Student: How does a small helical binder cover a site rich in leucine, isoleucine and aromatic rings while accommodating its tyrosine hydroxyls and scattered charges? The target is a Staphylococcus helix-turn-helix type 11 domain-containing protein.

Target: MNQPYRLLSIYTDLILGREVNKVYVANEWGVSCRTIQRDIAHIRNYMHESEEWHILDNPVIYDHETDSYYLNNDITENRNYYFDHAIKMIMKNKND

Starting minibinder: SSFIELLFLAAFIIAGAYNLYKKAGEDEEETVSAMNAEFASYDTEEEVEKTAKKYAEKARKKLEKLS

A model of the two together, with the target as the first chain:
């Protein structure tokens, strides 16, 4: 029940350019750090399979010094393109 | 799965709304929290898809007003 919402929240923070601290998020959701690692793996898998993201090398970067995840700079620099593309995909599905 | 995929696409809509509200000076954190909570309240692909299309249409209309 909480996994889909947790995934949505973490991914939203990442694409907004926020740094996602592993321990802080684990405590926020009342889950283990291993669960957060699995969530990040889920997000990485989605991005590798997604038509929008599949060309990116290592889309979610982990910083050992801060124990935090953040999006690759290439995604950050192309943020507007990905937002416009996602809106078009959702609107295209509306017409289908 | 389609459900998780729709949630990831919904995150782009939330991010778009955040950027628009930030430019307007509104409380963007409350907006992100509210949208995340709404999507989390749904258990079916149909509900999530309908809500994603609703917010995509709102975002498109807001962009037109700003132009």
């Amino acid at each position: 029940m909480n996994q889909p919402y947790r995934l949505l929240s973490i991914y939203t923070d990442l694409i907004l350019g926020r740094e996602v601290n592993k321990v802080y998020v684990a405590n926020e959701w009342g889950v283990s750090c291993r669960t957060i690692q699995r969530d990040i793996a889920h997000i990485r898998n989605y991005m590798h399979e997604s038509e929008e993201w599949h060309i990116l090398d290592n889309p979610v970067i982990y910083d050992h010094e801060t124990d935090s995840y953040y999006l690759n700079n290439d995604i950050t620099e192309n943020r507007n393109y990905y937002f416009d593309h996602a809106i078009k995909m959702i609107m295209k599905n509306k017409n289908d | 799965s389609s459900f998780i995929e729709l949630l990831f696409l919904a995150a782009f809509i939330i991010a778009g709304a955040y950027n628009l509200y930030k430019k307007a000076g509104e409380d963007e954190e409350e907006t992100v929290s509210a949208m995340n909570a709404e999507f989390a309240s749904y258990d079916t692909e149909e509900e999530v898809e309908k809500t994603a299309k609703k917010y995509a249409e709102k975002a498109r209309k807001k962009l037109e007003k700003l132009s």

Tutor: The binder's first helix supplies most of the packing, flanked by its other two. All structures here are model-generated, and effects on binding are predicted from them, not measured. Residues are the binder's unless I call them the target's.

Student: What does F12Q/E57A do?

Tutor: It ranks far better and becomes the incumbent. In helix 1, Q12 gives up phenylalanine's contacts with target W53 and F83 but hydrogen-bonds to target Y11, Y46, H85 and the Y82 backbone. A57, in helix 3, loses a salt bridge to target K94. Satisfying polar groups plausibly drives the gain, though neither mutation is isolated.

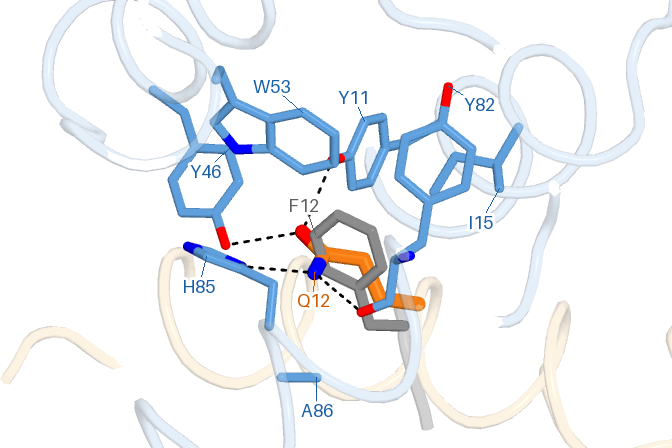
F12Q near target Y11, Y46 and H85, with the old side chain gray, the new orange and target residues blue. These views use one predicted model apiece and draw its polar contacts as dashes; a bond that most other predictions lack is treated as absent in the text.

Student: And S33K/A57K/L63K on that incumbent?

Tutor: It ranks far worse, and no reliable complex emerges. None of the replaced residues steadily touches the target, so contacts don't explain this.

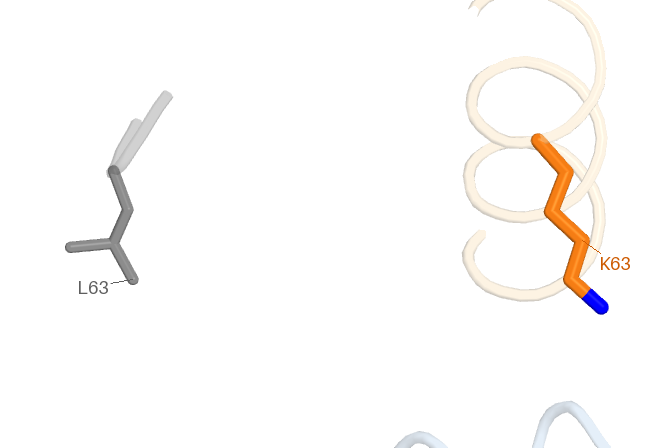
L63K, overlaid on the earlier pose, with no target residue nearby.

Student: What about Q12L/A15I?

Tutor: The pair is predicted to be very damaging, leaving the binder's placement uncertain. Leucine cannot make glutamine's hydrogen bonds, and isoleucine may crowd target I15 and L16, where alanine fits.

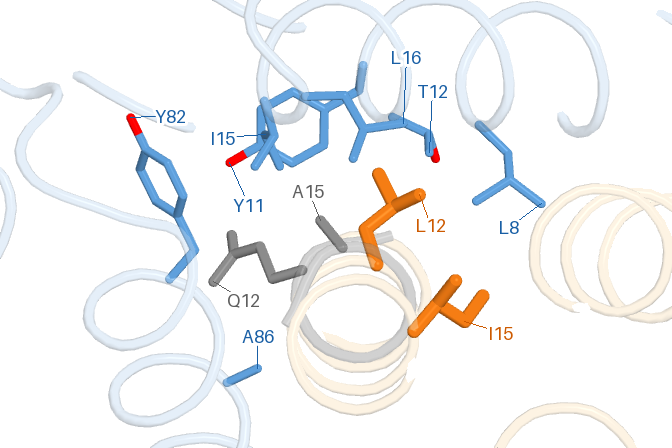
Q12L/A15I, overlaid on the earlier pose, near target Y11, I15 and L16.

Student: How does E5K/L9K/Q12H fare?

Tutor: It underperforms badly in silico. K5 gains a salt bridge to target E49, but K9 largely abandons leucine's hydrophobic patch, target A86, M89 and I90. Of glutamine's hydrogen bonds, H12 keeps only that to target Y11. Either loss could matter.

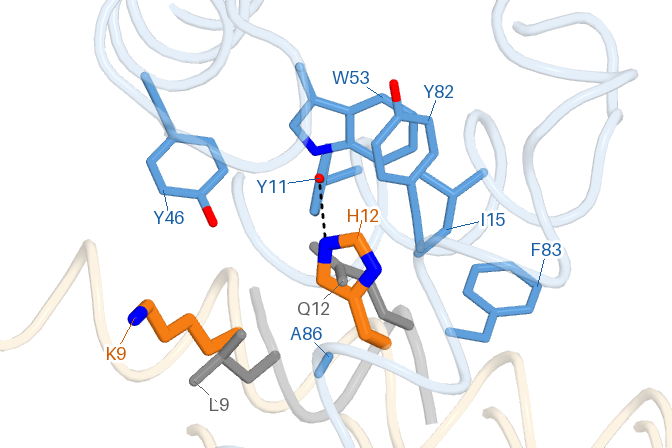
Q12H and L9K near target Y11, Y46 and A86.

Student: Q12I/I13V/A15E?

Tutor: That is a far poorer predicted binder, with no dependable docking. It removes the amide, shortens a side chain touching target A86, and may force a charge against target I15 and L16.

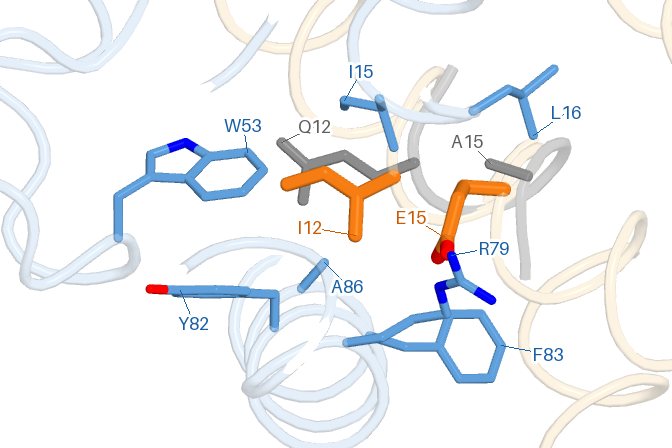
Q12I and A15E near target I15, L16 and Y82.

Student: What happens with Q12H/F39Y/Y42L?

Tutor: It ranks worse. Y39 in helix 2 settles against target L8, while L42 in the loop has no stable partner. Histidine again hydrogen-bonds only to target Y11, perhaps an incomplete substitute for glutamine.

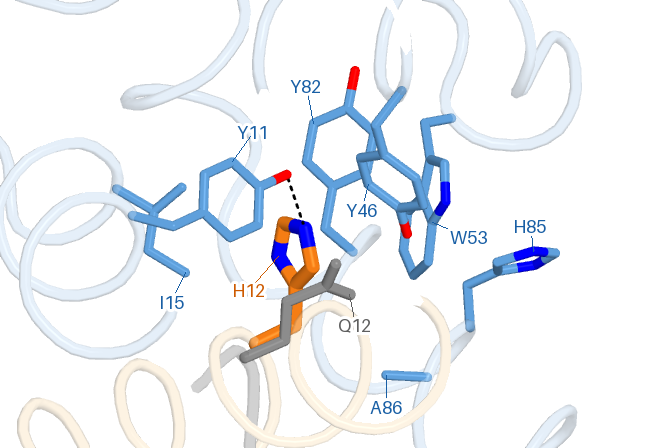
Q12H near target Y11, W53 and Y82.

Student: And N19E/E49L?

Tutor: This trial ranks far worse, although L49 in helix 3 gains packing against target I90 and N93. E19 only grazes target L16 and R79, and A17 loses target F83. These contacts hardly explain so large a drop.

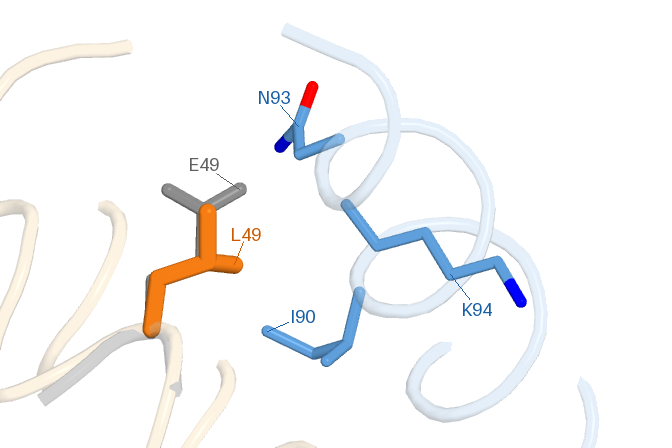
E49L near target I90, N93 and K94.

Student: What about N36L/E49L/L63K?

Tutor: It outperforms the incumbent in silico and replaces it. L36 in helix 2 still touches target L8 but loses a hydrogen bond to target T12. L49 again meets target I90 and N93, and K63 forms a salt bridge with target D84. Both E49L and L63K also appear in losing trials, so a group's outcome cannot be assigned to each member.

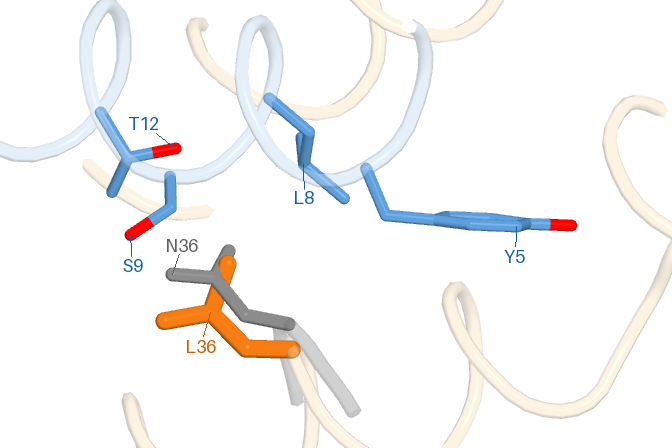
N36L near target L8 and T12.

Student: How does F3E/E5Y/Q12M do?

Tutor: It is predicted to be severely damaging, and its docking is unresolved. Glutamate replaces a ring lying against target P4 and Y5, tyrosine adds bulk near target Y46, and methionine lacks glutamine's amide. Any could contribute.

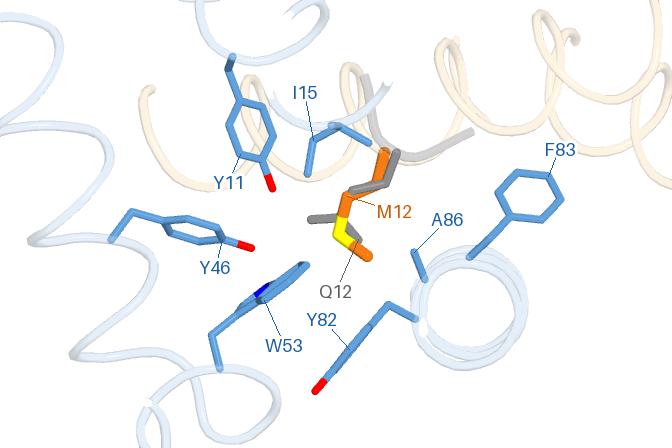
Q12M near target Y11, Y46 and Y82.

Student: L9M/E29N?

Tutor: It ranks worse. M9 keeps target I90 but loses target A86 and M89, while N29 in helix 2 forfeits the salt bridge to target R18. Q12 also loses its bond to the target's Y82 backbone. Both shape and charge may count.

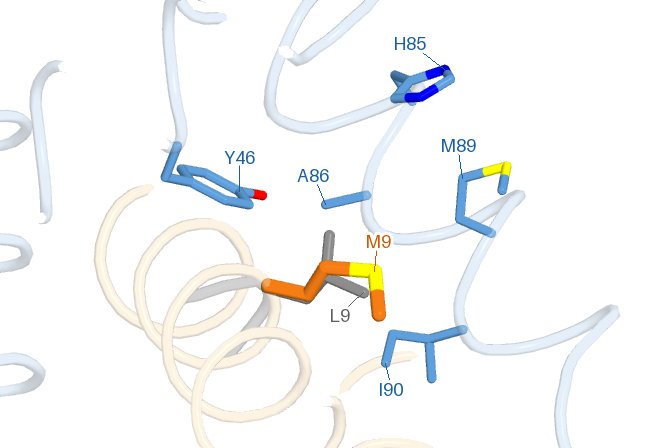
L9M near target A86, M89 and I90.

Student: What comes of Q12L/Y42F?

Tutor: A poorer predicted binder. L12 lies against target I15, W53 and A86 without hydrogen bonds, and position 42 loses a backbone hydrogen bond with target Y5. Packing apparently fails to repay the lost polar contacts.

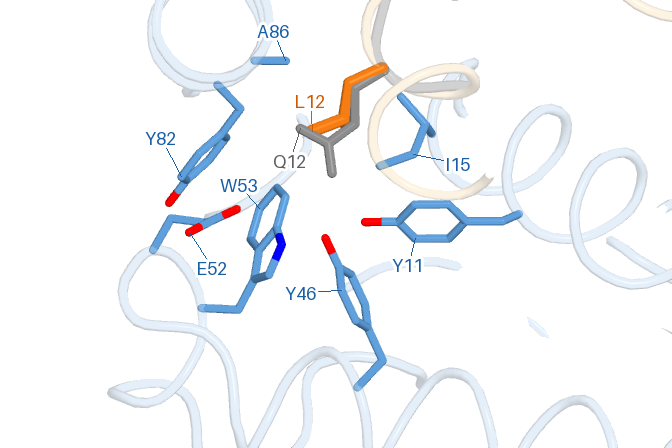
Q12L near target I15, W53 and A86.

Student: And A11Y/G16F/N19E?

Tutor: It underperforms heavily in silico, with no trustworthy placement. A11 sits against target Y11 and T12, and G16 skims target F83, so rings may not fit. N19E recurs in a large loss but is never tested alone.

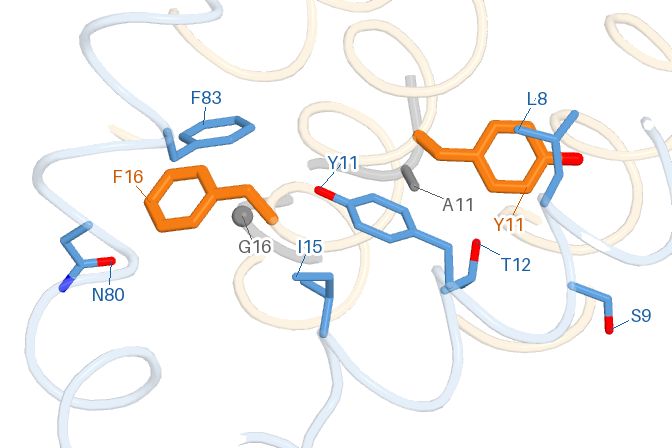
A11Y and G16F near target Y11, T12 and F83.

Student: What about F3Q/F8M?

Tutor: It ranks worse. Q3 loses target Y5 and only brushes target P4, while M8 no longer reaches target I43. The aromatic rings probably cover these surfaces more fully.

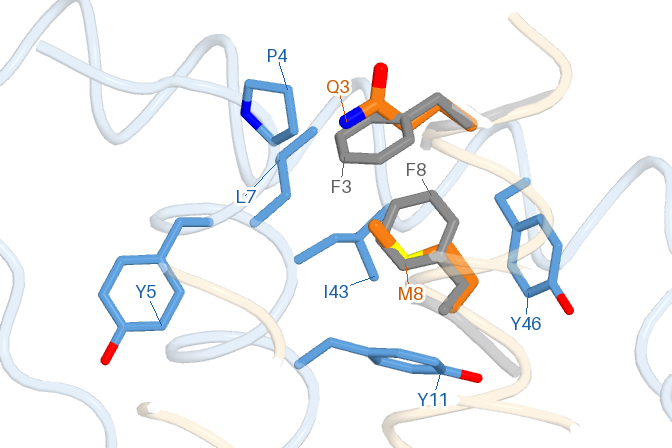
F3Q/F8M near target P4, Y5, I43 and Y46.

Student: How does F8W/T31A fare?

Tutor: It is predicted to be advantageous and becomes the incumbent. W8 keeps target Y11, I43 and Y46, leaves target L7, and adds target I15, W53 and L71, although Q12 loses its hydrogen bond to target Y46. Position 31 has no steady contact either way, so the larger ring filling a hydrophobic pocket is the likelier cause.

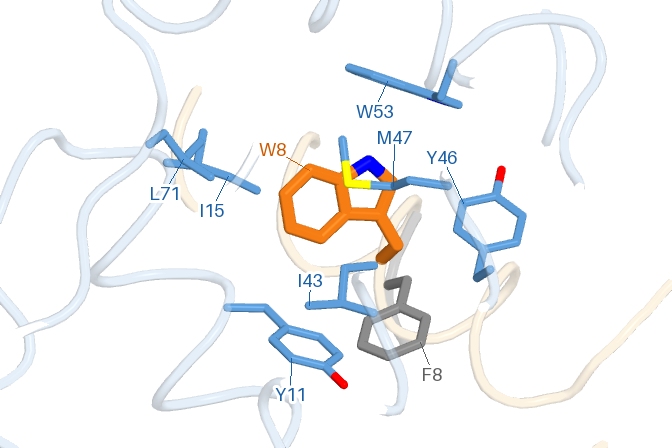
F8W near target I43, Y46, W53 and L71.

Student: L6K/I14L?

Tutor: It ranks far worse, without a convincing complex. L6 only grazes target I90, whereas I14 rests on target L8 and T12. Altered branching might spoil that fit, or lysine might disturb the binder's fold.

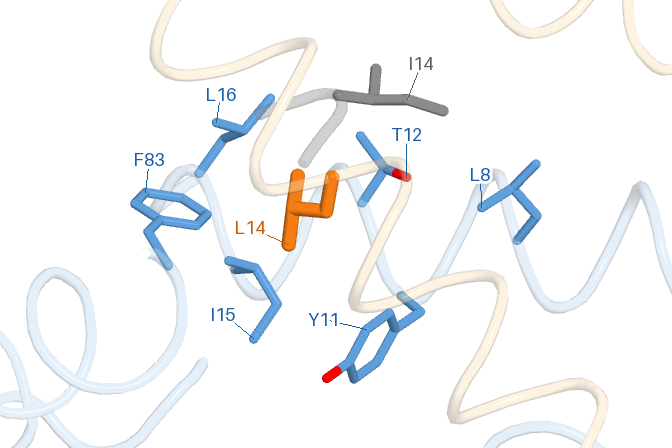
I14L near target L8 and T12.

Student: What does E5D/L7V/A10G do?

Tutor: It gives a much poorer predicted binder whose position is uncertain. Shorter side chains may lose E5's contact with target Y46 and L7's with target P4 and L7. All three replacements also favor helices less.

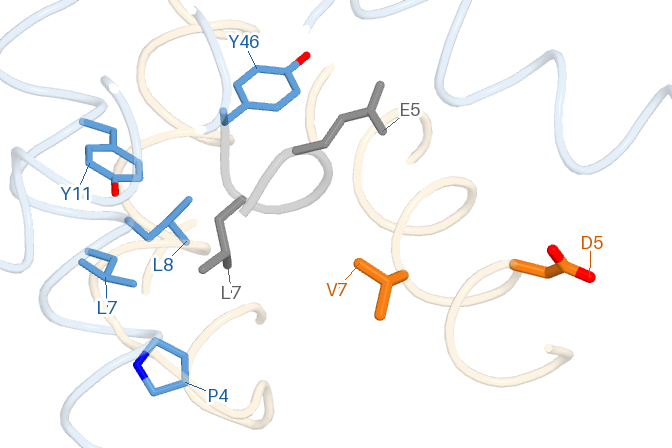
L7V and E5D, overlaid on the earlier pose, near target P4, L7 and Y46.

Student: And L7I/I14N/N19F?

Tutor: It is predicted to be strongly damaging, with no reliable arrangement to inspect. Isoleucine changes the shape facing target P4, asparagine brings polarity beside target L8, and phenylalanine adds bulk near target L16 and R79. Their effects cannot be separated.

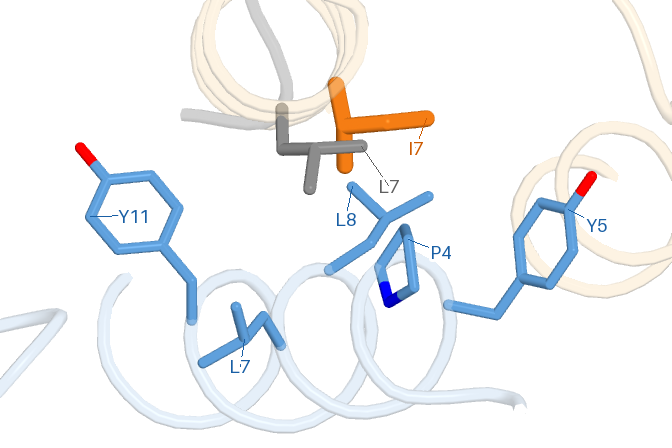
L7I near target P4, L7 and L8.

Student: Which design ranks best overall?

Tutor: The one carrying F8W/F12Q/T31A/N36L/E49L/E57A/L63K. It ranks far better than the start, with a confidently predicted interface.

Its sequence: SSFIELLWLAAQIIAGAYNLYKKAGEDEEEAVSAMLAEFASYDTEEEVLKTAKKYAAKARKKKEKLS

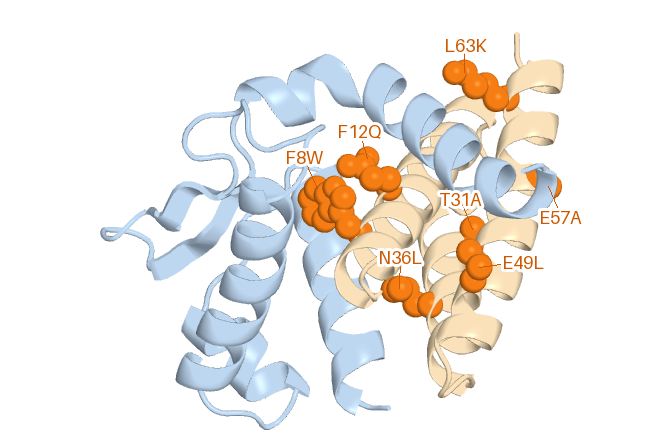
The final complex, with the target pale blue, the binder pale orange and side chains that differ from the start as orange spheres.

Student: So what does this target want from a binder?

Tutor: The predictions favor a mostly hydrophobic first helix: tryptophan at 8 among target I43, Y46, W53 and L71, phenylalanine at 3, leucines at 7 and 9, isoleucine at 14, and small residues at 11, 15 and 16. At 12 they favor glutamine, perhaps for its amide, although its clear contacts in the final model are packing against target I15, Y82 and A86. Around that helix, L36 covers target Y5 and L8, while E29 and K63 pair with target R18 and D84.

They disfavor replacing Q12, putting charge against hydrophobic patches, enlarging the small residues and weakening the first helix. Because every trial combines mutations, each of these preferences remains an inference.